Designing a Binder Around a Tryptophan and a Ring of Arginines

The most distinctive residue at this site is a tryptophan: a broad, flat aromatic side chain on a helix, with greasy leucines on one side and basic residues close by. It belongs to a DUF1549 domain-containing protein from Planctomycetota, and a binder here has to satisfy both oily and charged neighbours. All the structures and binding outcomes below were computed, not measured at the bench.

Target sequence: MVTRSHTLGKILALVFAWLTGIHLENPSIGVAAEHPGFSTTTTLEDRLSKGLRARLPSEFEFIKKVVVLVNQGVLPEKMVDKTFFWARRRQQIYPFPYFRTALLLQAQRIGLEL
Starting binder, a 76-residue minibinder: MEEDLLDELDKFPEFLDLYAFASSLADEFEEGNSVDEEEIFKAFEQLEYIAKKGDDELLREMYEYFYEKYIKRILQ

Predicted structure:
């Protein structure tokens, strides 16, 4: 517990409200994401976009960049897949920021700037 | 010995939650959406405080990256 615990508590409450608001804006989320035929590159972009519940233009652009780098063999697809499932497990409502954060750090460790 | 970075991140769930929130809020700001940018700075200050108090290399790396990617661009 830090000396500014009430500040952290306020921020965590905003995180909860933020997730609640995002959930209400994306009511069709989740059910269709179980389609087994999404293994292609085009399917990878769609899987990441829907599975991570991307919503902002910058989020879609990040996903497109990731897909391009995977297709070029620069970014390991295994790393992307592992991070995708980790992010969804960590936060099912809005996994995208968790995916981006973790993938950026992993890529940096292998010398790749995303 | 090289730890799985994802397992390392799982050790700091509150830091990760705060980081995810702040980065998403910063993205909203950069998109031109109505965002209280003070909340981004408050979140960054808390990220920095947690990382420095814990004296953890991963958390230091993360808050430094956040500064370079988001805070620096907002301040310019």
């Amino acid at each position: 517990m830090v000396t500014r615990s009430h500040t952290l508590g306020k921020i965590l409450a905003l995180v909860f409200a933020w997730l609640t608001g995002i959930h209400l804006e994306n009511p069709s989320i989740g059910v269709a994401a179980e389609h087994p035929g999404f293994s292609t590159t085009t399917t990878l972009e769609d899987r990441l976009s829907k599975g991570l519940r991307a919503r902002l233009p910058s989020e879609f652009e990040f996903i497109k960049k990731v897909v391009v780098l995977v297709n070029q063999g620069v970014l390991p697809e295994k790393m992307v897949d592992k991070t995708f499932f980790w992010a969804r497990r960590r936060q099912q409502i809005y996994p995208f920021p968790y995916f981006r954060t973790a993938l950026l750090l992993q890529a940096q460790r292998i010398g790749l700037e995303l | 010995m090289e730890e799985d970075l994802l397992d390392e991140l799982d050790k700091f769930p509150e830091f990760l939650d705060l980081y995810a929130f702040a980065s998403s809020l910063a993205d909203e700001f950069e998109e031109g959406n109505s965002v209280d940018e003070e909340e981004i700075f408050k979140a960054f200050e808390q990220l920095e405080y947690i990382a420095k108090k814990g004296d953890d290399e991963l958390l230091r790396e993360m808050y430094e990256y956040f500064y370079e990617k988001y805070i620096k661009r907002i301040l310019q």

The tryptophan is the target's Trp86. In the starting model, the binder's first helix laid Leu6 and Leu9 against it, while Asp4 paired with the target's Lys82. The second helix ran past the target's Arg90, Tyr98 and Arg100 towards Arg55 and Ser58. The fourth helix met Leu104, Leu105 and Arg109. Each mutant below was built on the working design, meaning the best one so far.

The first mutant combined S24T, Q46R and Y70H. If it went ahead, the working design was predicted to be outperformed as a binder of the target, so all three mutations were carried forward. On helix 2, Ser24 had packed on the target's Trp18 and hydrogen-bonded to Arg55; Thr24 packed on Tyr94 instead. Arg46 on helix 3 only brushed Leu8, where Gln46 had packed on Ile11, and His70 on helix 4 made no lasting contact. These contacts don't explain the gain.

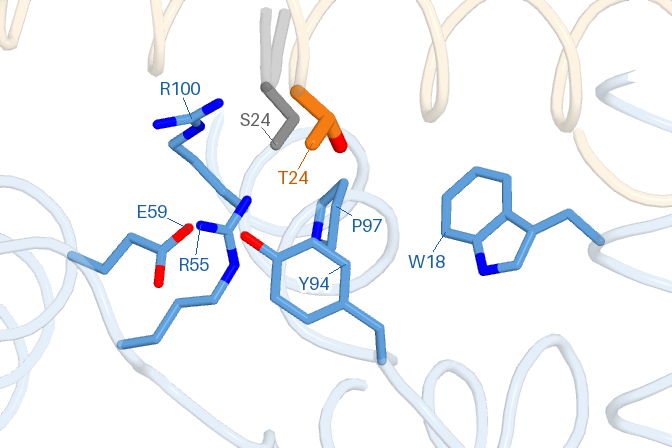
S24T on the binder, with the old side chain in gray, the new one in orange and the target's residues, including Trp18, Arg55 and Tyr94, in blue. Here and below, any dashes link polar atoms that lie close in one sampled model; the text follows the consensus of the predictions, so the two can differ.

Next came L5V, L16A, A20G and E31N together. The combination was worth a look, because it was predicted to impair binding to the target severely; the working design stayed as it was. Val5 on helix 1 kept its predecessor's contacts with Leu105, Gln106 and Arg109. On helix 2, however, Ala16 lost Trp86, Gly20 lost Tyr98, and Asn31 lost Glu31's hydrogen bonds to Ser58. The pose shifted too. The likely reason is that several shortened side chains covered less of the target.

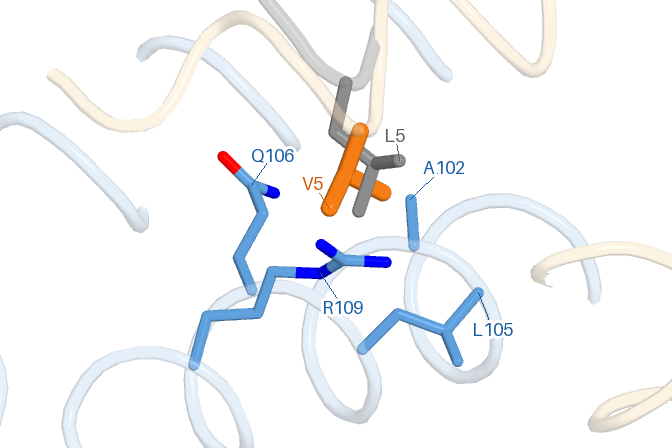
L5V on the binder, beside the target's Leu105, Gln106 and Arg109.

D4R, L16Y and A43R were then tried together. The predicted outcome, with the working design as the point of comparison, was a heavy loss, and nothing was kept. Asp4 had formed a salt bridge with the target's Lys82; Arg4 had no lasting contact, perhaps because two positive charges repel. Tyr16 actually gained contacts, reaching Thr101 and Ala102 as well as Trp86 and Tyr98, but the binder had moved and Leu9 lost Ala102 and Leu105. Arg43, on helix 3, touched nothing steadily.

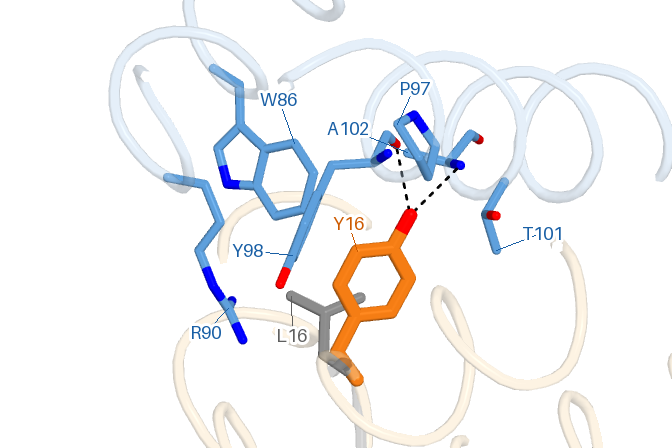
L16Y on the binder, with the old binder laid onto the new pose, near the target's Trp86, Tyr98, Thr101 and Ala102.

Another mutant carried Y19R, D55N and Y65I. If it went ahead, the working design was expected to remain the better binder of the target, so it was retained. Arg19 on helix 2 still packed on Thr101 and added a hydrogen bond to it. Ile65 on helix 4 kept Leu104 and gained Leu105, while residue 55, in a loop, made no steady contact either way. The loss may instead reflect the shifted pose, in which the binder's Phe21 no longer packed on Val15 and Trp18.

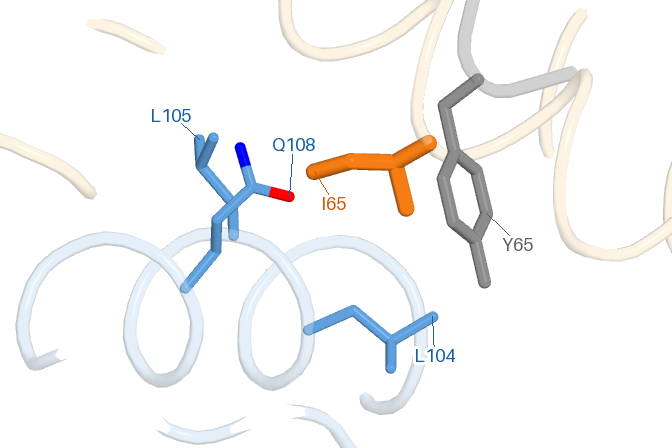
Y65I on the binder, beside the target's Leu104, Leu105 and Gln108.

The following mutant placed four lysines at once: L9K, E14K, Y19K and E31K. It was worth a look, because it was predicted to impair binding to the target badly, and the working design was unchanged. Leu9 had packed on Trp86, Ala102 and Leu105, Tyr19 on Thr101, and Glu31 had hydrogen-bonded to Ser58, with Glu14 at the margin. The model could not place the lysine version reliably, so its new contacts can't be read. Adding positive charge beside a target surface rich in arginine probably worked against it.

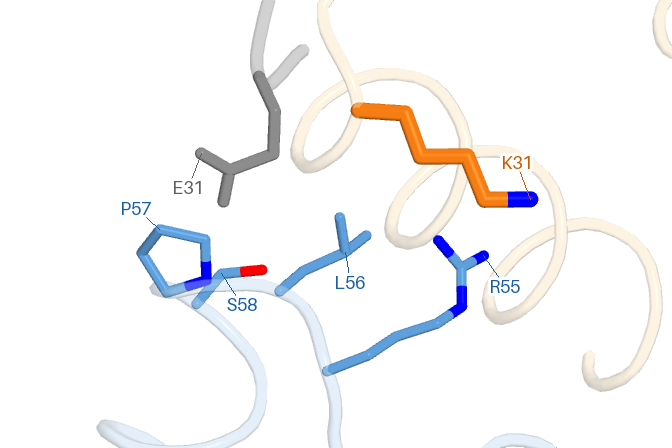
E31K on the binder, with the mutant laid onto the earlier design's pose, near the target's Arg55, Leu56, Pro57 and Ser58.

L16M, E39G and L58A came as a set. The predicted binding outcome, with the working design as the point of comparison, was a loss, and the set was dropped. Met16 held on to Tyr98 but gave up Trp86, which may have cost some of the oily contact there. Residue 39, on helix 3, didn't touch the target before or after, and Ala58 on helix 4 grazed Leu105 and Arg109 much as Leu58 had. Asp10 lost its salt bridge with Arg90, though Asp17 gained one.

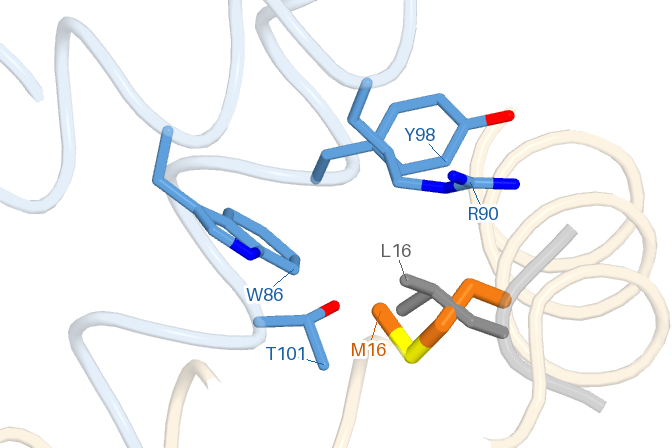
L16M on the binder, near the target's Trp86, Arg90, Tyr98 and Thr101.

A further mutant brought in L6F, F21Y, D27S and N33E. If it went ahead, the working design was predicted to be outperformed as a binder of the target, and all four mutations were carried forward. On helix 1, Phe6 kept Leu6's contacts with Lys82, Trp86 and Gln106 and added Thr83. On helix 2, Tyr21 added Ile11 to Val15 and Trp18, and Ser27 swapped a salt bridge with Arg100 for a hydrogen bond, moving a negative charge away from the target's Glu59. Glu33, in a loop, made no steady contact. A larger aromatic surface against Trp86 could have helped, but the four changes weren't separated.

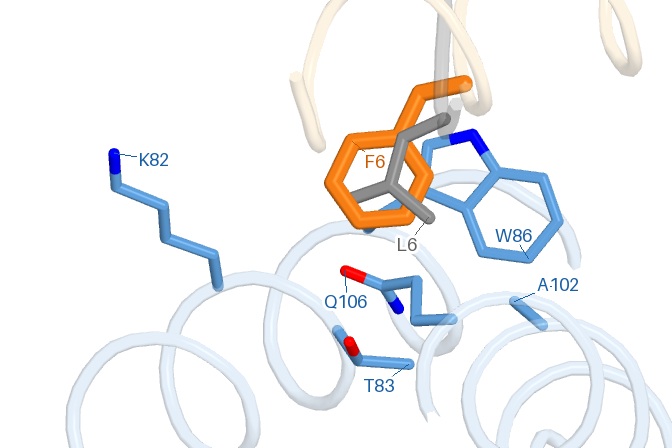
L6F on the binder, near the target's Lys82, Thr83, Trp86, Ala102 and Gln106.

K42R, D56I, Y65V and F66I were tested next. The group was worth a look, because it was predicted to impair binding to the target, so the working design stood. Val65 still packed on Leu104, though as a smaller side chain it may have covered that leucine less fully than Tyr65. Arg42 only grazed Ile11, and residues 56 and 66 had no steady contact before or after. Elsewhere, Phe6 lost Gln106 and Leu58 lost Leu105.

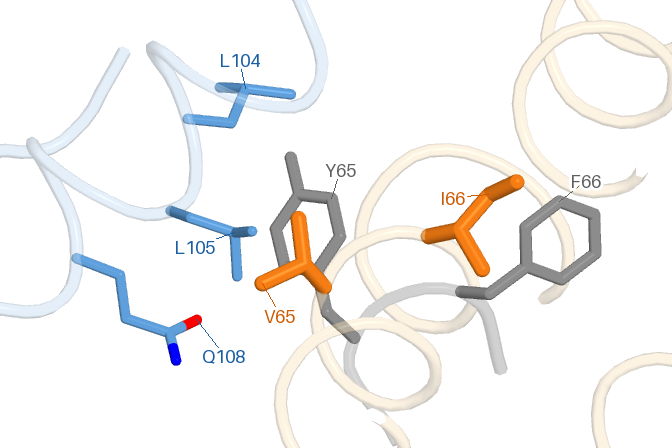
Y65V and F66I on the binder, beside the target's Leu104, Leu105 and Gln108.

Then came L5Q, F6M and S23Y. The predicted outcome, with the working design as the point of comparison, was a large loss, and none of the three was kept. Gln5 still reached Leu105 and Gln106, and Met6 stayed on Lys82, Thr83 and Trp86. Tyr23, on helix 2, even gained packing on Phe96, Pro97 and Arg100. Yet Ala20 lost Pro97 and Ser27 lost its hydrogen bond to Arg100, so the bulk at position 23 may have disturbed its neighbours.

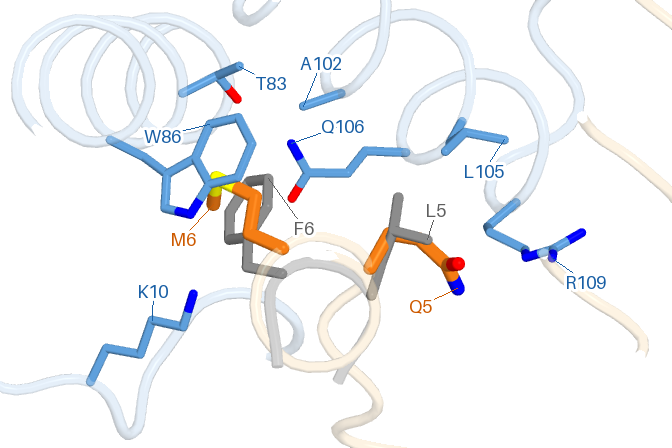
F6M and L5Q on the binder, with the old binder laid onto the new pose, near the target's Trp86, Leu105 and Gln106.

S23Y returned in a mutant with A43F and E61Q. If this one went ahead, the working design was predicted to remain much the better binder of the target, so it was held. Tyr23 packed on Arg100, and Ser27 again lost its hydrogen bond there. Phe43 gained Ile11. On helix 4, Glu61 had packed on Leu105 and paired with Arg109, whereas Gln61 kept neither contact; the missing negative charge is a plausible part of the loss.

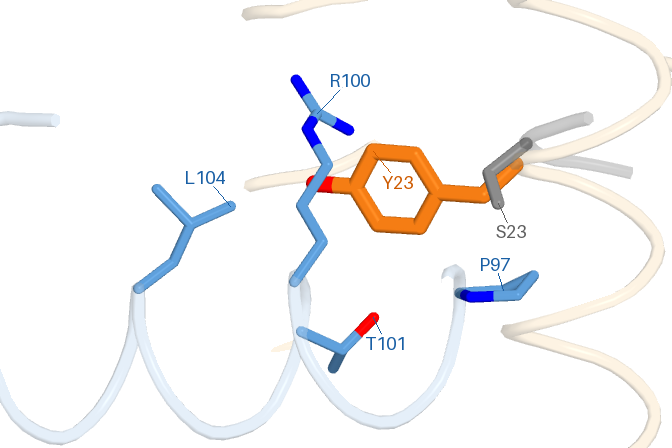
S23Y on the binder, near the target's Pro97, Arg100, Thr101 and Leu104.

F6Q, D10L and A20Y followed. The trio was worth a look, because it was predicted to impair binding to the target strongly, and it was not adopted. Gln6 hydrogen-bonded to Thr83 but kept only Trp86 of Phe6's packing. Leu10 could no longer form Asp10's hydrogen bond to Trp86 or its salt bridge with Arg90. Tyr20 added contacts with Gln91 and Tyr94, but the pose shifted. Losing the acid beside Arg90 is one likely cost.

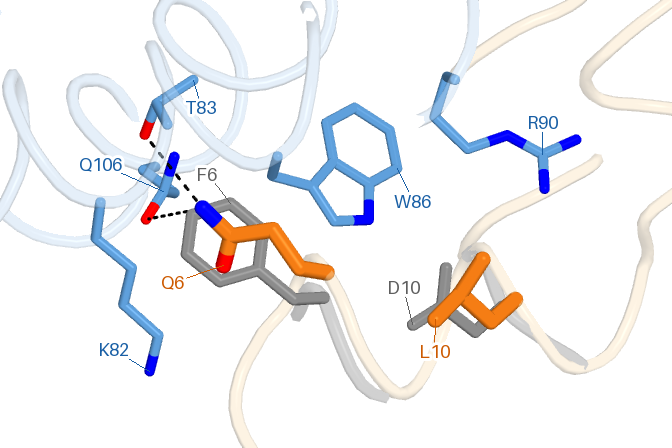
F6Q and D10L on the binder, with the old binder laid onto the new pose, near the target's Lys82, Thr83, Trp86 and Arg90.

Y19V, S27D, F29Y and G54S made up the next mutant. The predicted binding outcome, with the working design as the point of comparison, was a loss, and the working design was kept. Val19 made only slight contact with Thr101, where Tyr19 had packed. Asp27 regained the salt bridge with Arg100 but again sat near Glu59, another negative charge. Residues 29 and 54 had no steady contact in either version. The smaller side chain at 19 may have left Thr101 poorly covered.

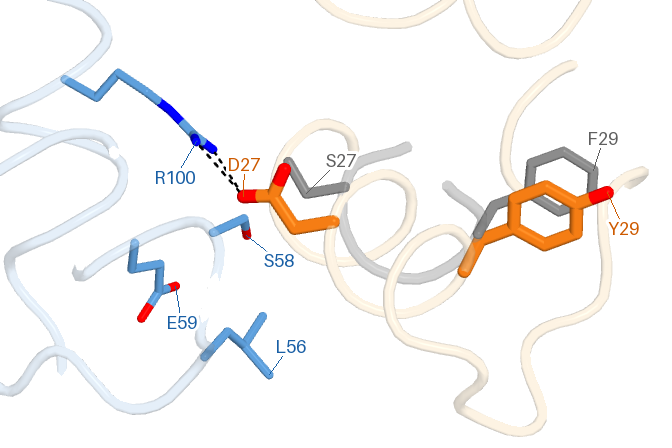
S27D and F29Y on the binder, near the target's Leu56, Ser58, Glu59 and Arg100.

L16I, Y21F, E31N and K42R were combined next. If they went ahead, the working design was predicted to remain the better binder of the target, so they were set aside. Ile16 kept Tyr98 but lost Trp86 and Arg90. Phe21 traded Ile11 for Leu14, and Arg42 merely grazed Ile11. Asn31 kept both hydrogen bonds to Ser58 but not the packing on Pro57 and Ser58, perhaps because it is shorter than glutamate.

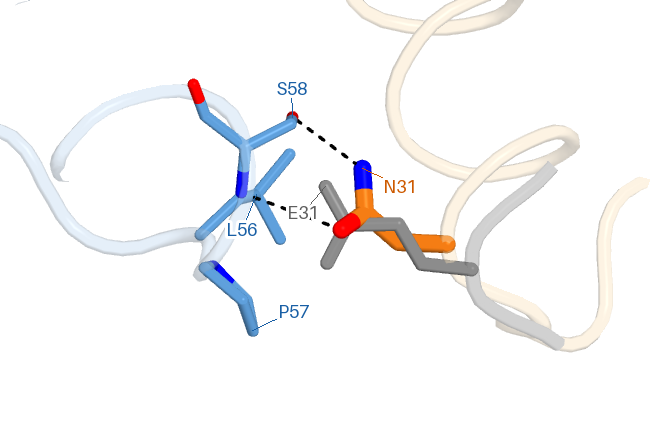
E31N on the binder, near the target's Leu56, Pro57 and Ser58.

Another mutant joined L9I, E28Y and E61R. It was worth a look, because it was predicted to impair binding to the target, and the working design carried on. Ile9 kept Trp86 but exchanged Ala102 for Gln106. Tyr28 hydrogen-bonded to Arg55 and packed on Leu56, but the salt bridge was gone. Arg61 lost Leu105 and Arg109, plausibly because two arginines repel. The pose also shifted.

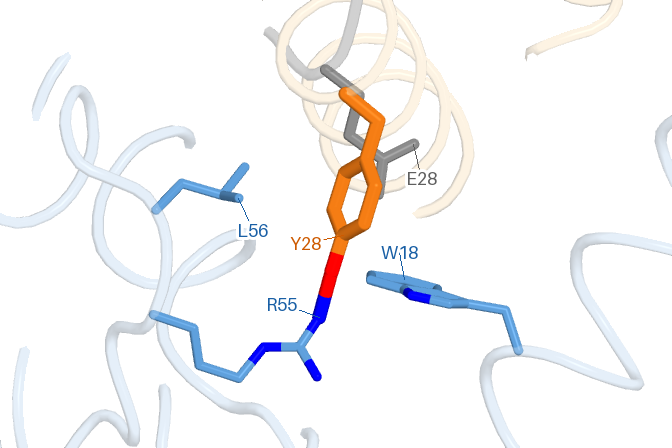
E28Y on the binder, near the target's Trp18, Arg55 and Leu56.

E14Y, A20I and E31F were then introduced. The predicted outcome, with the working design as the point of comparison, was a loss, and all three were discarded. Tyr14 made no steady contact, while Ile20 kept Pro97 and Tyr98 and added Thr101. Phe31 packed on Pro57, Ser58 and the target's Glu61, but couldn't replace Glu31's side-chain hydrogen bonds to Ser58, which is a reasonable explanation for some of the deficit.

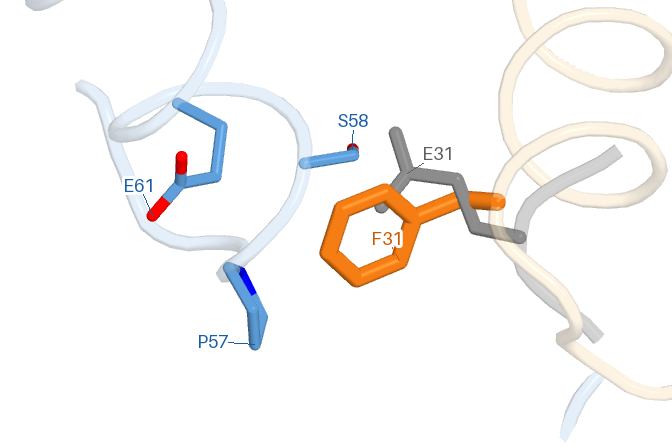
E31F on the binder, with the old binder laid onto the new pose, near the target's Pro57, Ser58 and Glu61.

F6E, E14L and Y19I formed one more mutant. If it went ahead, the working design was predicted to remain the better binder of the target, so the mutations were not kept. Glu6 hydrogen-bonded to Thr83 and Gln106 and still packed on Trp86, but it lost Phe6's broader packing. Ile19 stayed on Thr101, and Leu14 remained peripheral. A charged side chain was probably a poorer partner for Trp86 than an aromatic one.

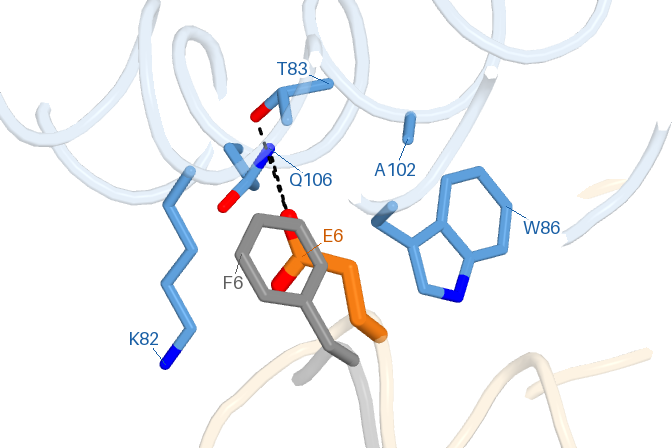
F6E on the binder, near the target's Lys82, Thr83, Trp86, Ala102 and Gln106.

That ended the series, and the overall best was the design that had taken up L6F, F21Y, D27S and N33E on top of S24T, Q46R and Y70H. It was predicted to bind better than the start.

Final design: MEEDLFDELDKFPEFLDLYAYASTLASEFEEGESVDEEEIFKAFERLEYIAKKGDDELLREMYEYFYEKHIKRILQ

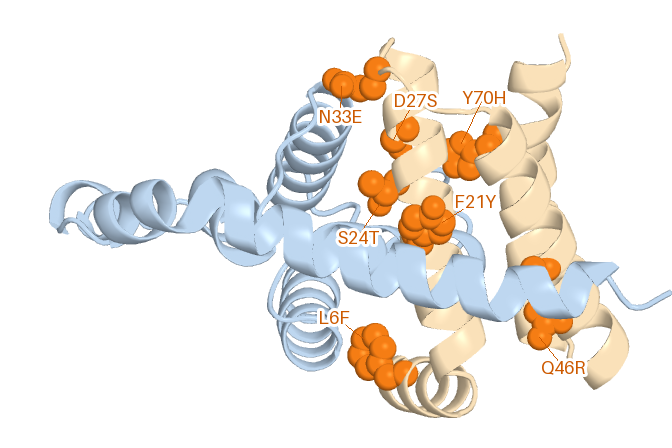
The whole final complex, with the target in pale blue, the binder in pale orange and the side chains that differ from the start shown as orange spheres.

The predictions favored a binder that treats this target as an oily patch edged with positive charge. Around Trp86, they favored phenylalanine at position 6 and leucine at 9 and 16; every replacement tried for these came in a losing mutant. Leu5 and Tyr65 cover Leu105 and Leu104, an aromatic at 21 suits Val15 and Trp18, and Tyr19 covers Thr101. Position 20 seems best left as alanine and 23 as serine, since bigger side chains there gained contacts without a predicted benefit.

Around that patch, the predictions favored acids: Asp4 or a neighbour for Lys82, Asp10 for Arg90, Glu28 for Arg55 and Glu61 for Arg109. Glu31 serves Ser58 through hydrogen bonds, and asparagine, lysine and phenylalanine all appeared in losing mutants there. Position 27 is less settled, since both serine and aspartate can engage Arg100. The things to avoid are lysine or arginine facing the target's basic residues, trimmed side chains over Trp86, and trusting added contacts alone. Most mutations were tested in groups, so these are leanings rather than proven rules for each position.